The target is a DUF4287 domain-containing protein from Alphaproteobacteria.

Target sequence: MSFQAYLDTIQAKTGLDADALKAGADAAGLAIGGVLKPDVKAGQVVAWGKDELGLGHGHAMAVYALLSGQRKPGD

Starting nanobody, numbered sequentially along the chain: QLQLVESGGGLVQAGGSMRLSCAASGSISNLAMGWHRQAPGKQRELVAAISPRPTDYDDSVKGRFTISRDNTKNTVYLQMNSLKVEDTAVYYCARKKIANGRATYWGQGTQVTVSS

Predicted complex (target, then binder):
């Protein structure tokens, strides 16, 4: 499954595209300007994705990959 | 933490209209929000929810009530038209999880009384 396919599924389930995920992470105190704060660990992002957004582990990890800069839309 | 303050309630005649406001103490962008109500002797029940996903209404209010938000003012609204005596209740603003719509934080409530 491509990274973009993960993002597409996340949007279908939550209504949030990549920019909205970044804004949501900012609002949750995990990121600034869509970039993870230095002290935020992957587990915190995954927990947020599961608890707040209702994502499974793989899609929550995709959110982490997006916010950490490991992946970008279109990948 | 996030504080929610409802306003705009009061006495209104059946058939009338009223708009409720919910002022949030912080950003509500990308948060699911909703209005619930509790009539005397009843459980608190969903009226309307708004989120990045599609807006949802209880069947009893569809076509009469409209939920909206102004994220620049951190405010959620409930426009209520064609009010019925059965709409009499305390109306609560809520912050809700996107995952399942569960309210995680409530305002103090505003009374709406519809007289015949």
């Amino acid at each position: 499954m491509s990274f973009q396919a993960y993002l597409d599924t996340i949007q279908a389930k939550t209504g949030l595209d990549a920019d909205a995920l970044k804004a949501g992470a900012d609002a949750a105190g995990l990121a600034i300007g869509g970039v993870l704060k230095p002290d935020v660990k992957a587990g915190q992002v995954v927990a947020w994705g599961k608890d707040e957004l209702g994502l499974g582990h793989g899609h929550a990890m995709a959110v982490y990959a997006l916010l950490s800069g490991q992946r970008k839309p279109g990948d | 933490q996030l504080q929610l303050v409802e306003s705009g309630g009061g006495l209104v005649q059946a058939g009338g209209s009223m708009r409720l406001s919910c002022a949030a103490s912080g950003s509500i962008s990308n948060l699911a929000m909703g209005w619930h109500r509790q009539a005397p002797g009843k459980q608190r029940e969903l009226v309307a929810a708004i989120s990045p996903r599609p807006t949802d209404y209880d069947d009893s209010v569809k076509g009469r009530f409209t939920i909206s938000r102004d994220n620049t003012k951190n405010t959620v609204y409930l426009q209520m038209n064609s009010l019925k005596v059965e709409d009499t209740a305390v109306y609560y603003c809520a912050r809700k999880k996107i995952a399942n719509g569960r309210a995680t934080y409530w305002g103090q409530g505003t009374q709406v009384t519809v007289s015949s």

All structures here are computed, and every outcome is a prediction drawn from a modelled interface rather than a measurement.

The first step makes the replacement T104K in the binder's CDR3, where threonine has no stable contact with the target. The predicted effect is neutral, and the starting design remains the reference, meaning the best design so far, from which each variant is made and against which it is judged. The lysine forms a salt bridge with target E52, but the pairing brings no evident advantage in this background.

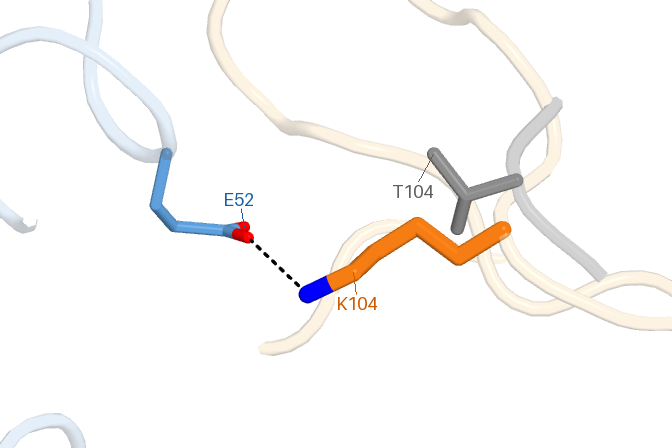
T104K beside target E52, with the old side chain in gray, the new one in orange and the target residue in blue. Only one of the repeated predictions is pictured each time, with dashes for its possible hydrogen bonds; the text goes by what most predictions agree on, which may be fewer bonds.

In CDR1, N30V replaces an asparagine that only grazes target L16, A20, A23 and G24. The modelled interface improves, and this variant becomes the reference. Valine rests against target A20 and A23, whose methyl groups probably suit a compact nonpolar neighbour better than a polar amide.

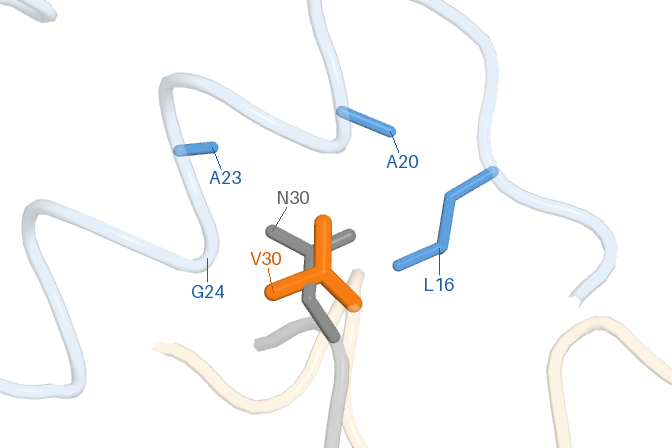
N30V with target L16, A20, A23 and G24.

G101L adds a side chain at a CDR3 glycine that makes no lasting contact with the target. The prediction is essentially unchanged, so the reference keeps its glycine. Leucine likewise finds no steady partner on the target.

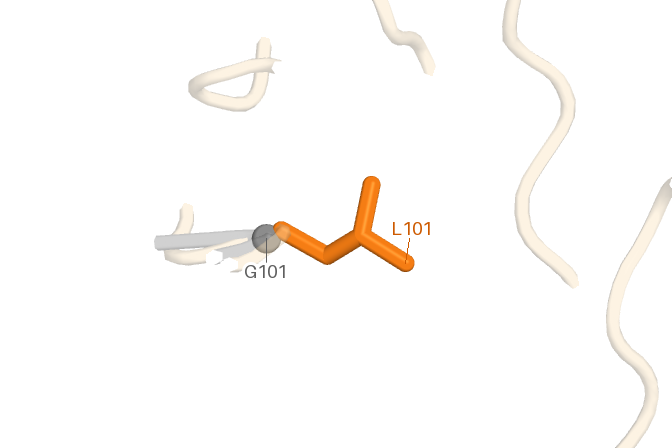
G101L, with no target residue near enough to be drawn.

Binder R95, in CDR3, forms a salt bridge with target E52, and R95S exchanges it for serine. The predicted effect is strongly negative, and arginine stays. The variant has no reliably modelled binding pose, which suggests that a short, uncharged side chain cannot supply a charge pair that helps to position the binder.

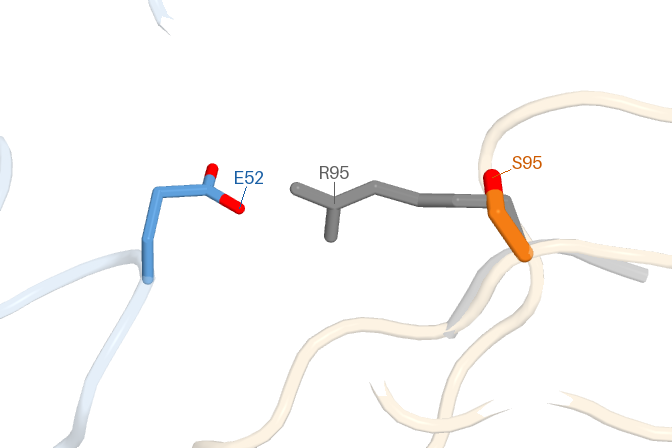
R95S beside target E52.

R95W puts tryptophan in place of the same arginine, the partner of target E52. This replacement is expected to hurt severely and is set aside. Again the binder cannot be placed with confidence, so bulk appears to be no substitute for positive charge.

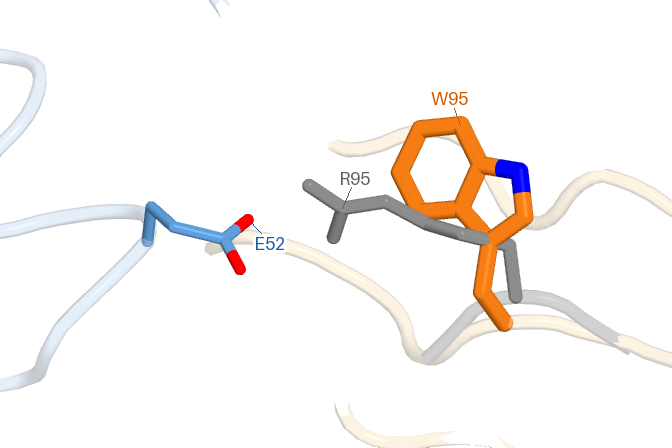
R95W laid onto the earlier design's pose, with target E52.

A99N alters a CDR3 alanine that lies against target L53 and shares a backbone-to-backbone hydrogen bond with target E52. The modelled interface deteriorates, and alanine is retained. Asparagine keeps that bond, adds another to the backbone of target D51, and contacts target G54 instead of L53. The extra bond may not repay the cost of fitting a larger side chain where the two backbones meet.

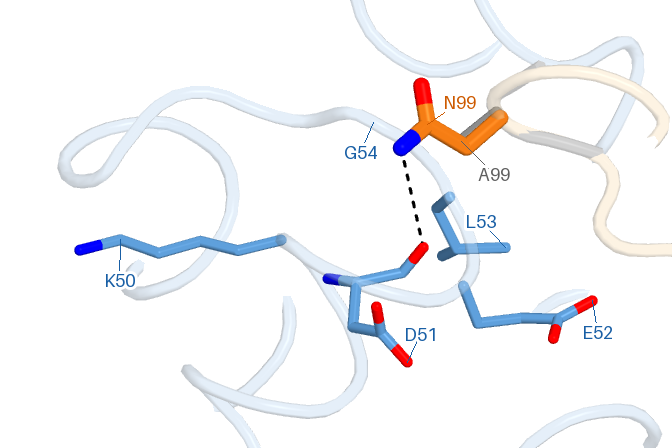
A99N with the target stretch from K50 to G54.

Nearby in CDR3, K97H replaces a lysine that is salt-bridged to target D51. A large negative effect is predicted, and the reference stands. No dependable pose emerges, plausibly because histidine is shorter than lysine and mostly uncharged at neutral pH, making it a poor match for this acidic patch.

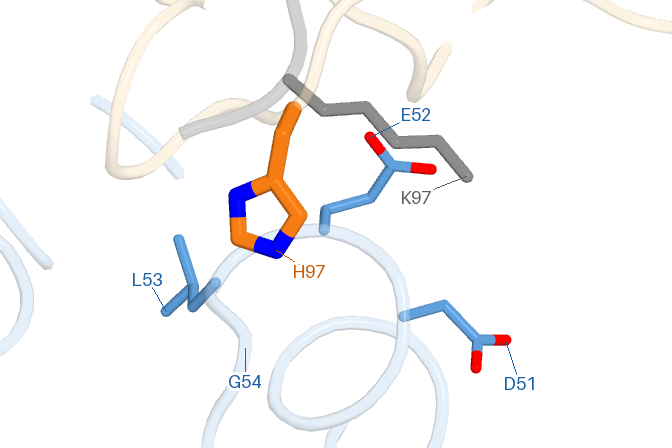
K97H with target D51, E52, L53 and G54.

The next step applies T104K to the reference carrying V30, in which binder T104 still has no stable target contact. Here the predicted effect is positive, and the lysine is carried forward. It forms a salt bridge with target E52, while binder K97 gains close contact with target D51 and E52, and binder I98 loses contact with target L16. The same bridge brought no benefit in the first step, so its value seems to depend on the background, perhaps because V30 subtly changes how the binder sits.

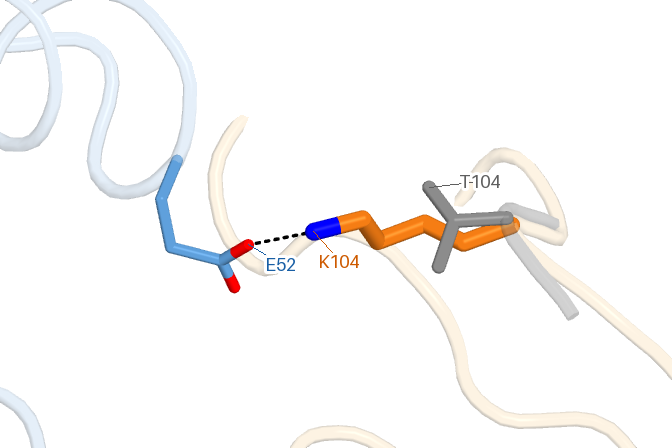
T104K in the V30 background, beside target E52.

A99H places histidine at the binder alanine that touches target L53 and bonds to the backbone of target E52. The replacement is expected to hurt and is not kept. Histidine preserves the backbone bond, adds a hydrogen bond to the backbone of target D51, and lies against target E52, L53 and G54, but binder K97 loses its recently gained packing. As with asparagine, the larger residue may make its contacts at the expense of the loop's overall fit.

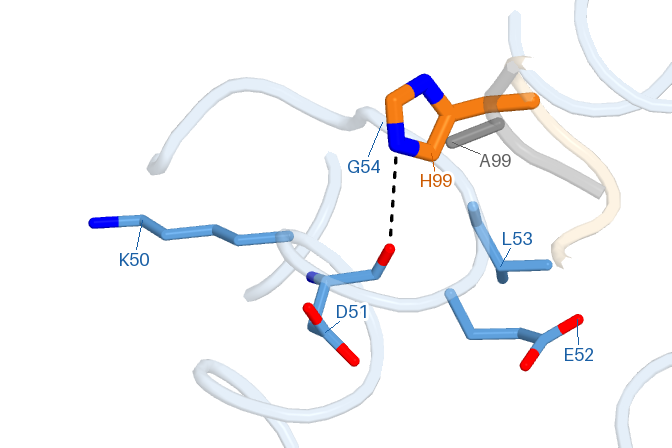
A99H with target residues K50 to G54.

G101L is now made in the reference containing V30 and K104, where the glycine has no persistent target contact. The modelled interface improves, and L101 joins the reference. Leucine makes no steady contact either, so the contacts explain neither the gain nor the difference from the earlier attempt. An effect on the shape of CDR3 is one possibility.

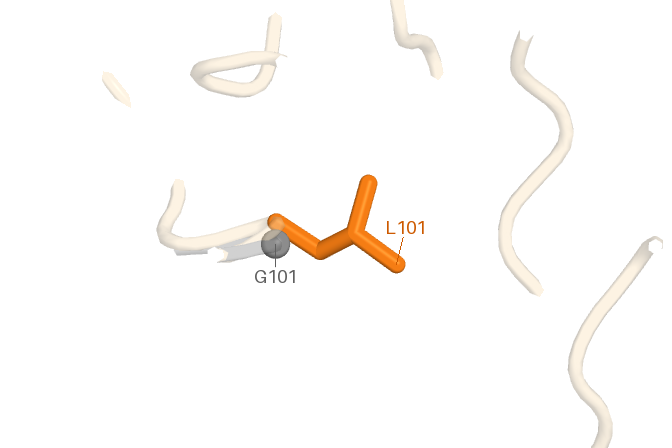
G101L in the V30/K104 background, with no target residue close enough to show.

In CDR2, P54G replaces a binder proline that does not steadily engage the target. This step is expected to help, and the glycine is adopted. It gains no contact of its own, so any explanation is indirect: removing the proline ring may let neighbouring loop residues settle more comfortably against the target.

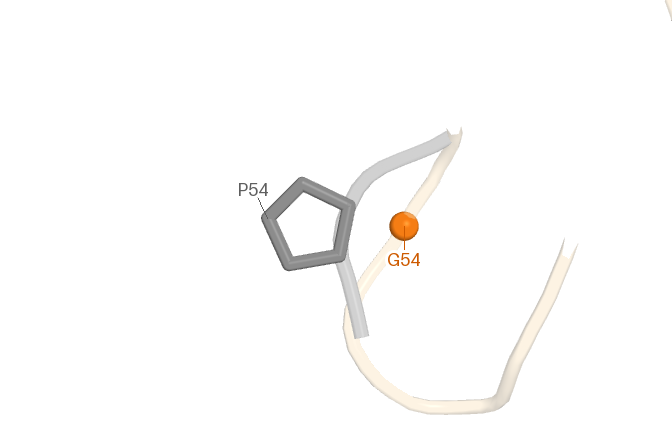
Binder replacement P54G, with no target residue within drawing range.

K97R exchanges the binder lysine paired with target D51 for arginine. The modelled interface holds about level, and the reference keeps lysine. Arginine only brushes target D51 and E52, which suggests that a positive charge near these acids matters more than one particular salt bridge.

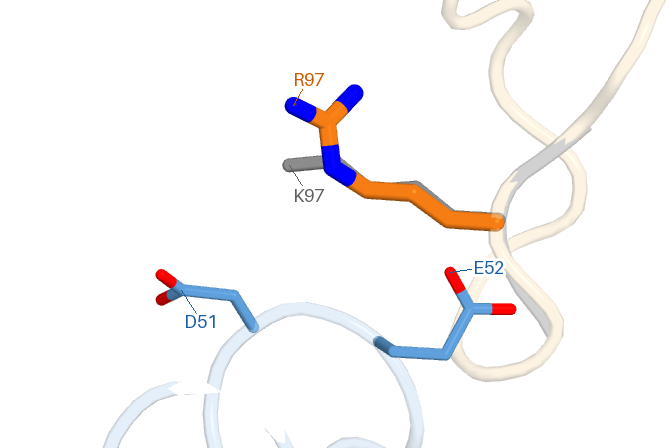
K97R with target D51 and E52.

With K97Y, tyrosine takes the place of that same lysine opposite target D51. The predicted effect is sharply negative, and the variant is dropped. Its pose cannot be modelled reliably, and together with the histidine and arginine variants this points to a need for positive charge at binder position 97.

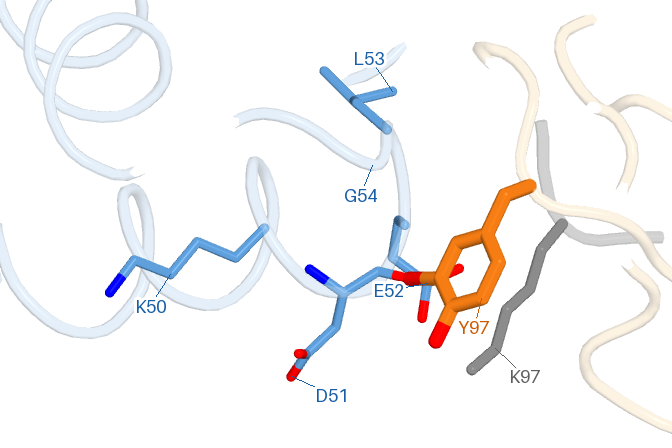
K97Y alongside target residues K50 to G54.

R53M changes a CDR2 arginine that hydrogen-bonds to the backbone of target K13 and leans on target T14. It is expected neither to help nor to hurt, so arginine remains. Methionine gives up the hydrogen bond but lies along target T14 and G15, suggesting that a long, flexible side chain can serve here without a charge.

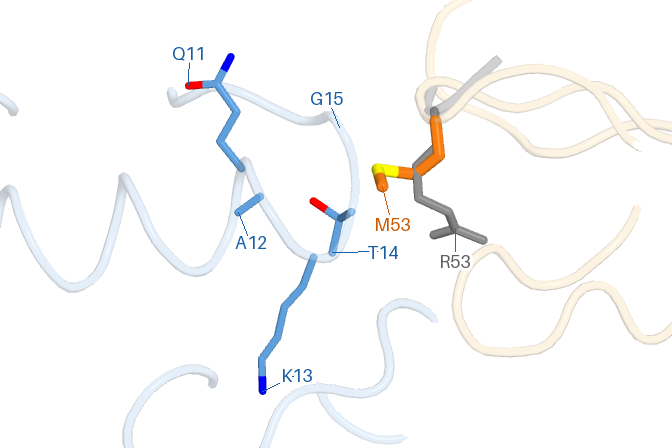
R53M with the target segment from Q11 to G15.

V30L lengthens the CDR1 valine, which in the current reference sits against target L16, A20 and A23. The modelled interface deteriorates greatly, and valine is kept. Leucine retains only the contact with target A23. Both side chains are nonpolar, so the likely cause is shape, with the shorter, beta-branched valine fitting a surface that leucine cannot follow.

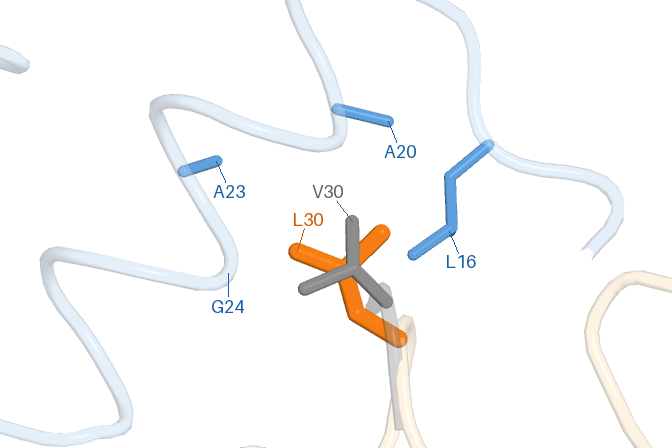
V30L with target L16, A20, A23 and G24.

A99L introduces leucine where the binder's alanine meets target L53 and the backbone of target E52. The replacement is expected to hurt considerably, leaving the reference as it is. Leucine contacts only target G54, and the backbone bond disappears. The adjacent binder residue I98 also loses a backbone hydrogen bond to target E52 and its contact with target L53. With amide, aromatic and aliphatic replacements all faring worse than alanine, size is the probable constraint.

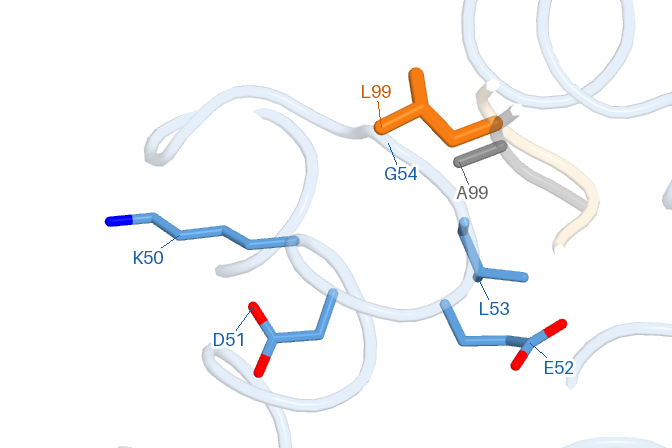
A99L beside target residues K50 to G54.

R95Y substitutes tyrosine for the CDR3 arginine that bridges to target E52. The effect is predicted to be strongly negative, and arginine is retained. Like the serine and tryptophan variants, this one yields no trustworthy pose, consistent with a need for charge that a hydroxyl group cannot meet.

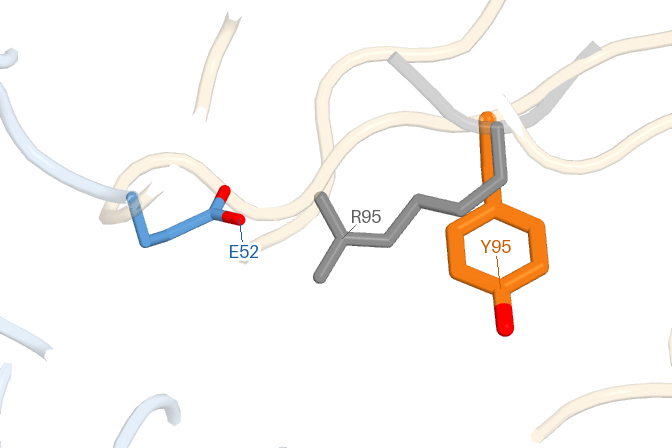
R95Y superimposed on the earlier design's pose, with target E52.

In CDR1, L31Y replaces a leucine in marginal contact with target A27. The modelled interface deteriorates, so the replacement is not adopted. Tyrosine hydrogen-bonds to target W48 and the backbone of target G24, and presses against target G24 and E52. Meanwhile, binder I98 gains contact with target L16 but loses a backbone hydrogen bond to target E52, so the ring may be accommodated only by disturbing CDR3.

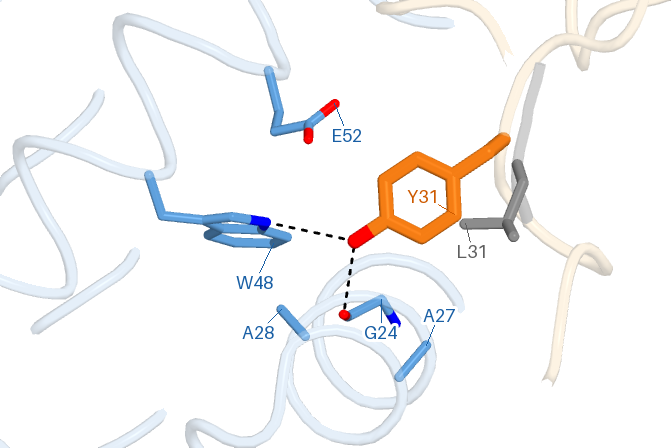
L31Y with target G24, A27, A28, W48 and E52.

The best design overall is N30V/P54G/G101L/T104K. Its interface is modelled with confidence, and the combined predicted effect relative to the start is strongly positive.

Final sequence: QLQLVESGGGLVQAGGSMRLSCAASGSISVLAMGWHRQAPGKQRELVAAISPRGTDYDDSVKGRFTISRDNTKNTVYLQMNSLKVEDTAVYYCARKKIANLRAKYWGQGTQVTVSS

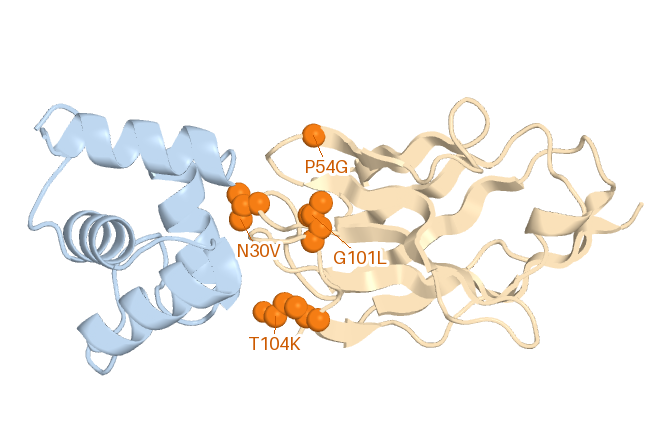
The whole final complex, with the target in pale blue, the binder in pale orange and the side chains that differ from the start as orange spheres.

Against this target, the predictions favor positive charge facing the acidic pair D51 and E52. The binder supplies it through arginine at 95, lysine or arginine at 97, and lysine at 104, whose benefit appears only with V30 present. They also favor a close approach between CDR3 and the backbone of target E52, with a small alanine at binder position 99, and a compact valine at binder position 30 against target L16, A20 and A23.

Binder I98 contacts target T14, E52 and L53, and binder P52 covers target G15 and L16, although neither is varied and their preferences remain untested. Binder position 53 accepts arginine or methionine beside target T14. Binder L101 and G54 are expected to help without steady target contact, the former only in the later background.

The predictions disfavor uncharged residues at binder positions 95 and 97, larger side chains at 99, leucine at 30 and tyrosine at 31. Added hydrogen bonds do not in themselves improve the modelled interface, particularly when they come at the cost of existing CDR3 contacts.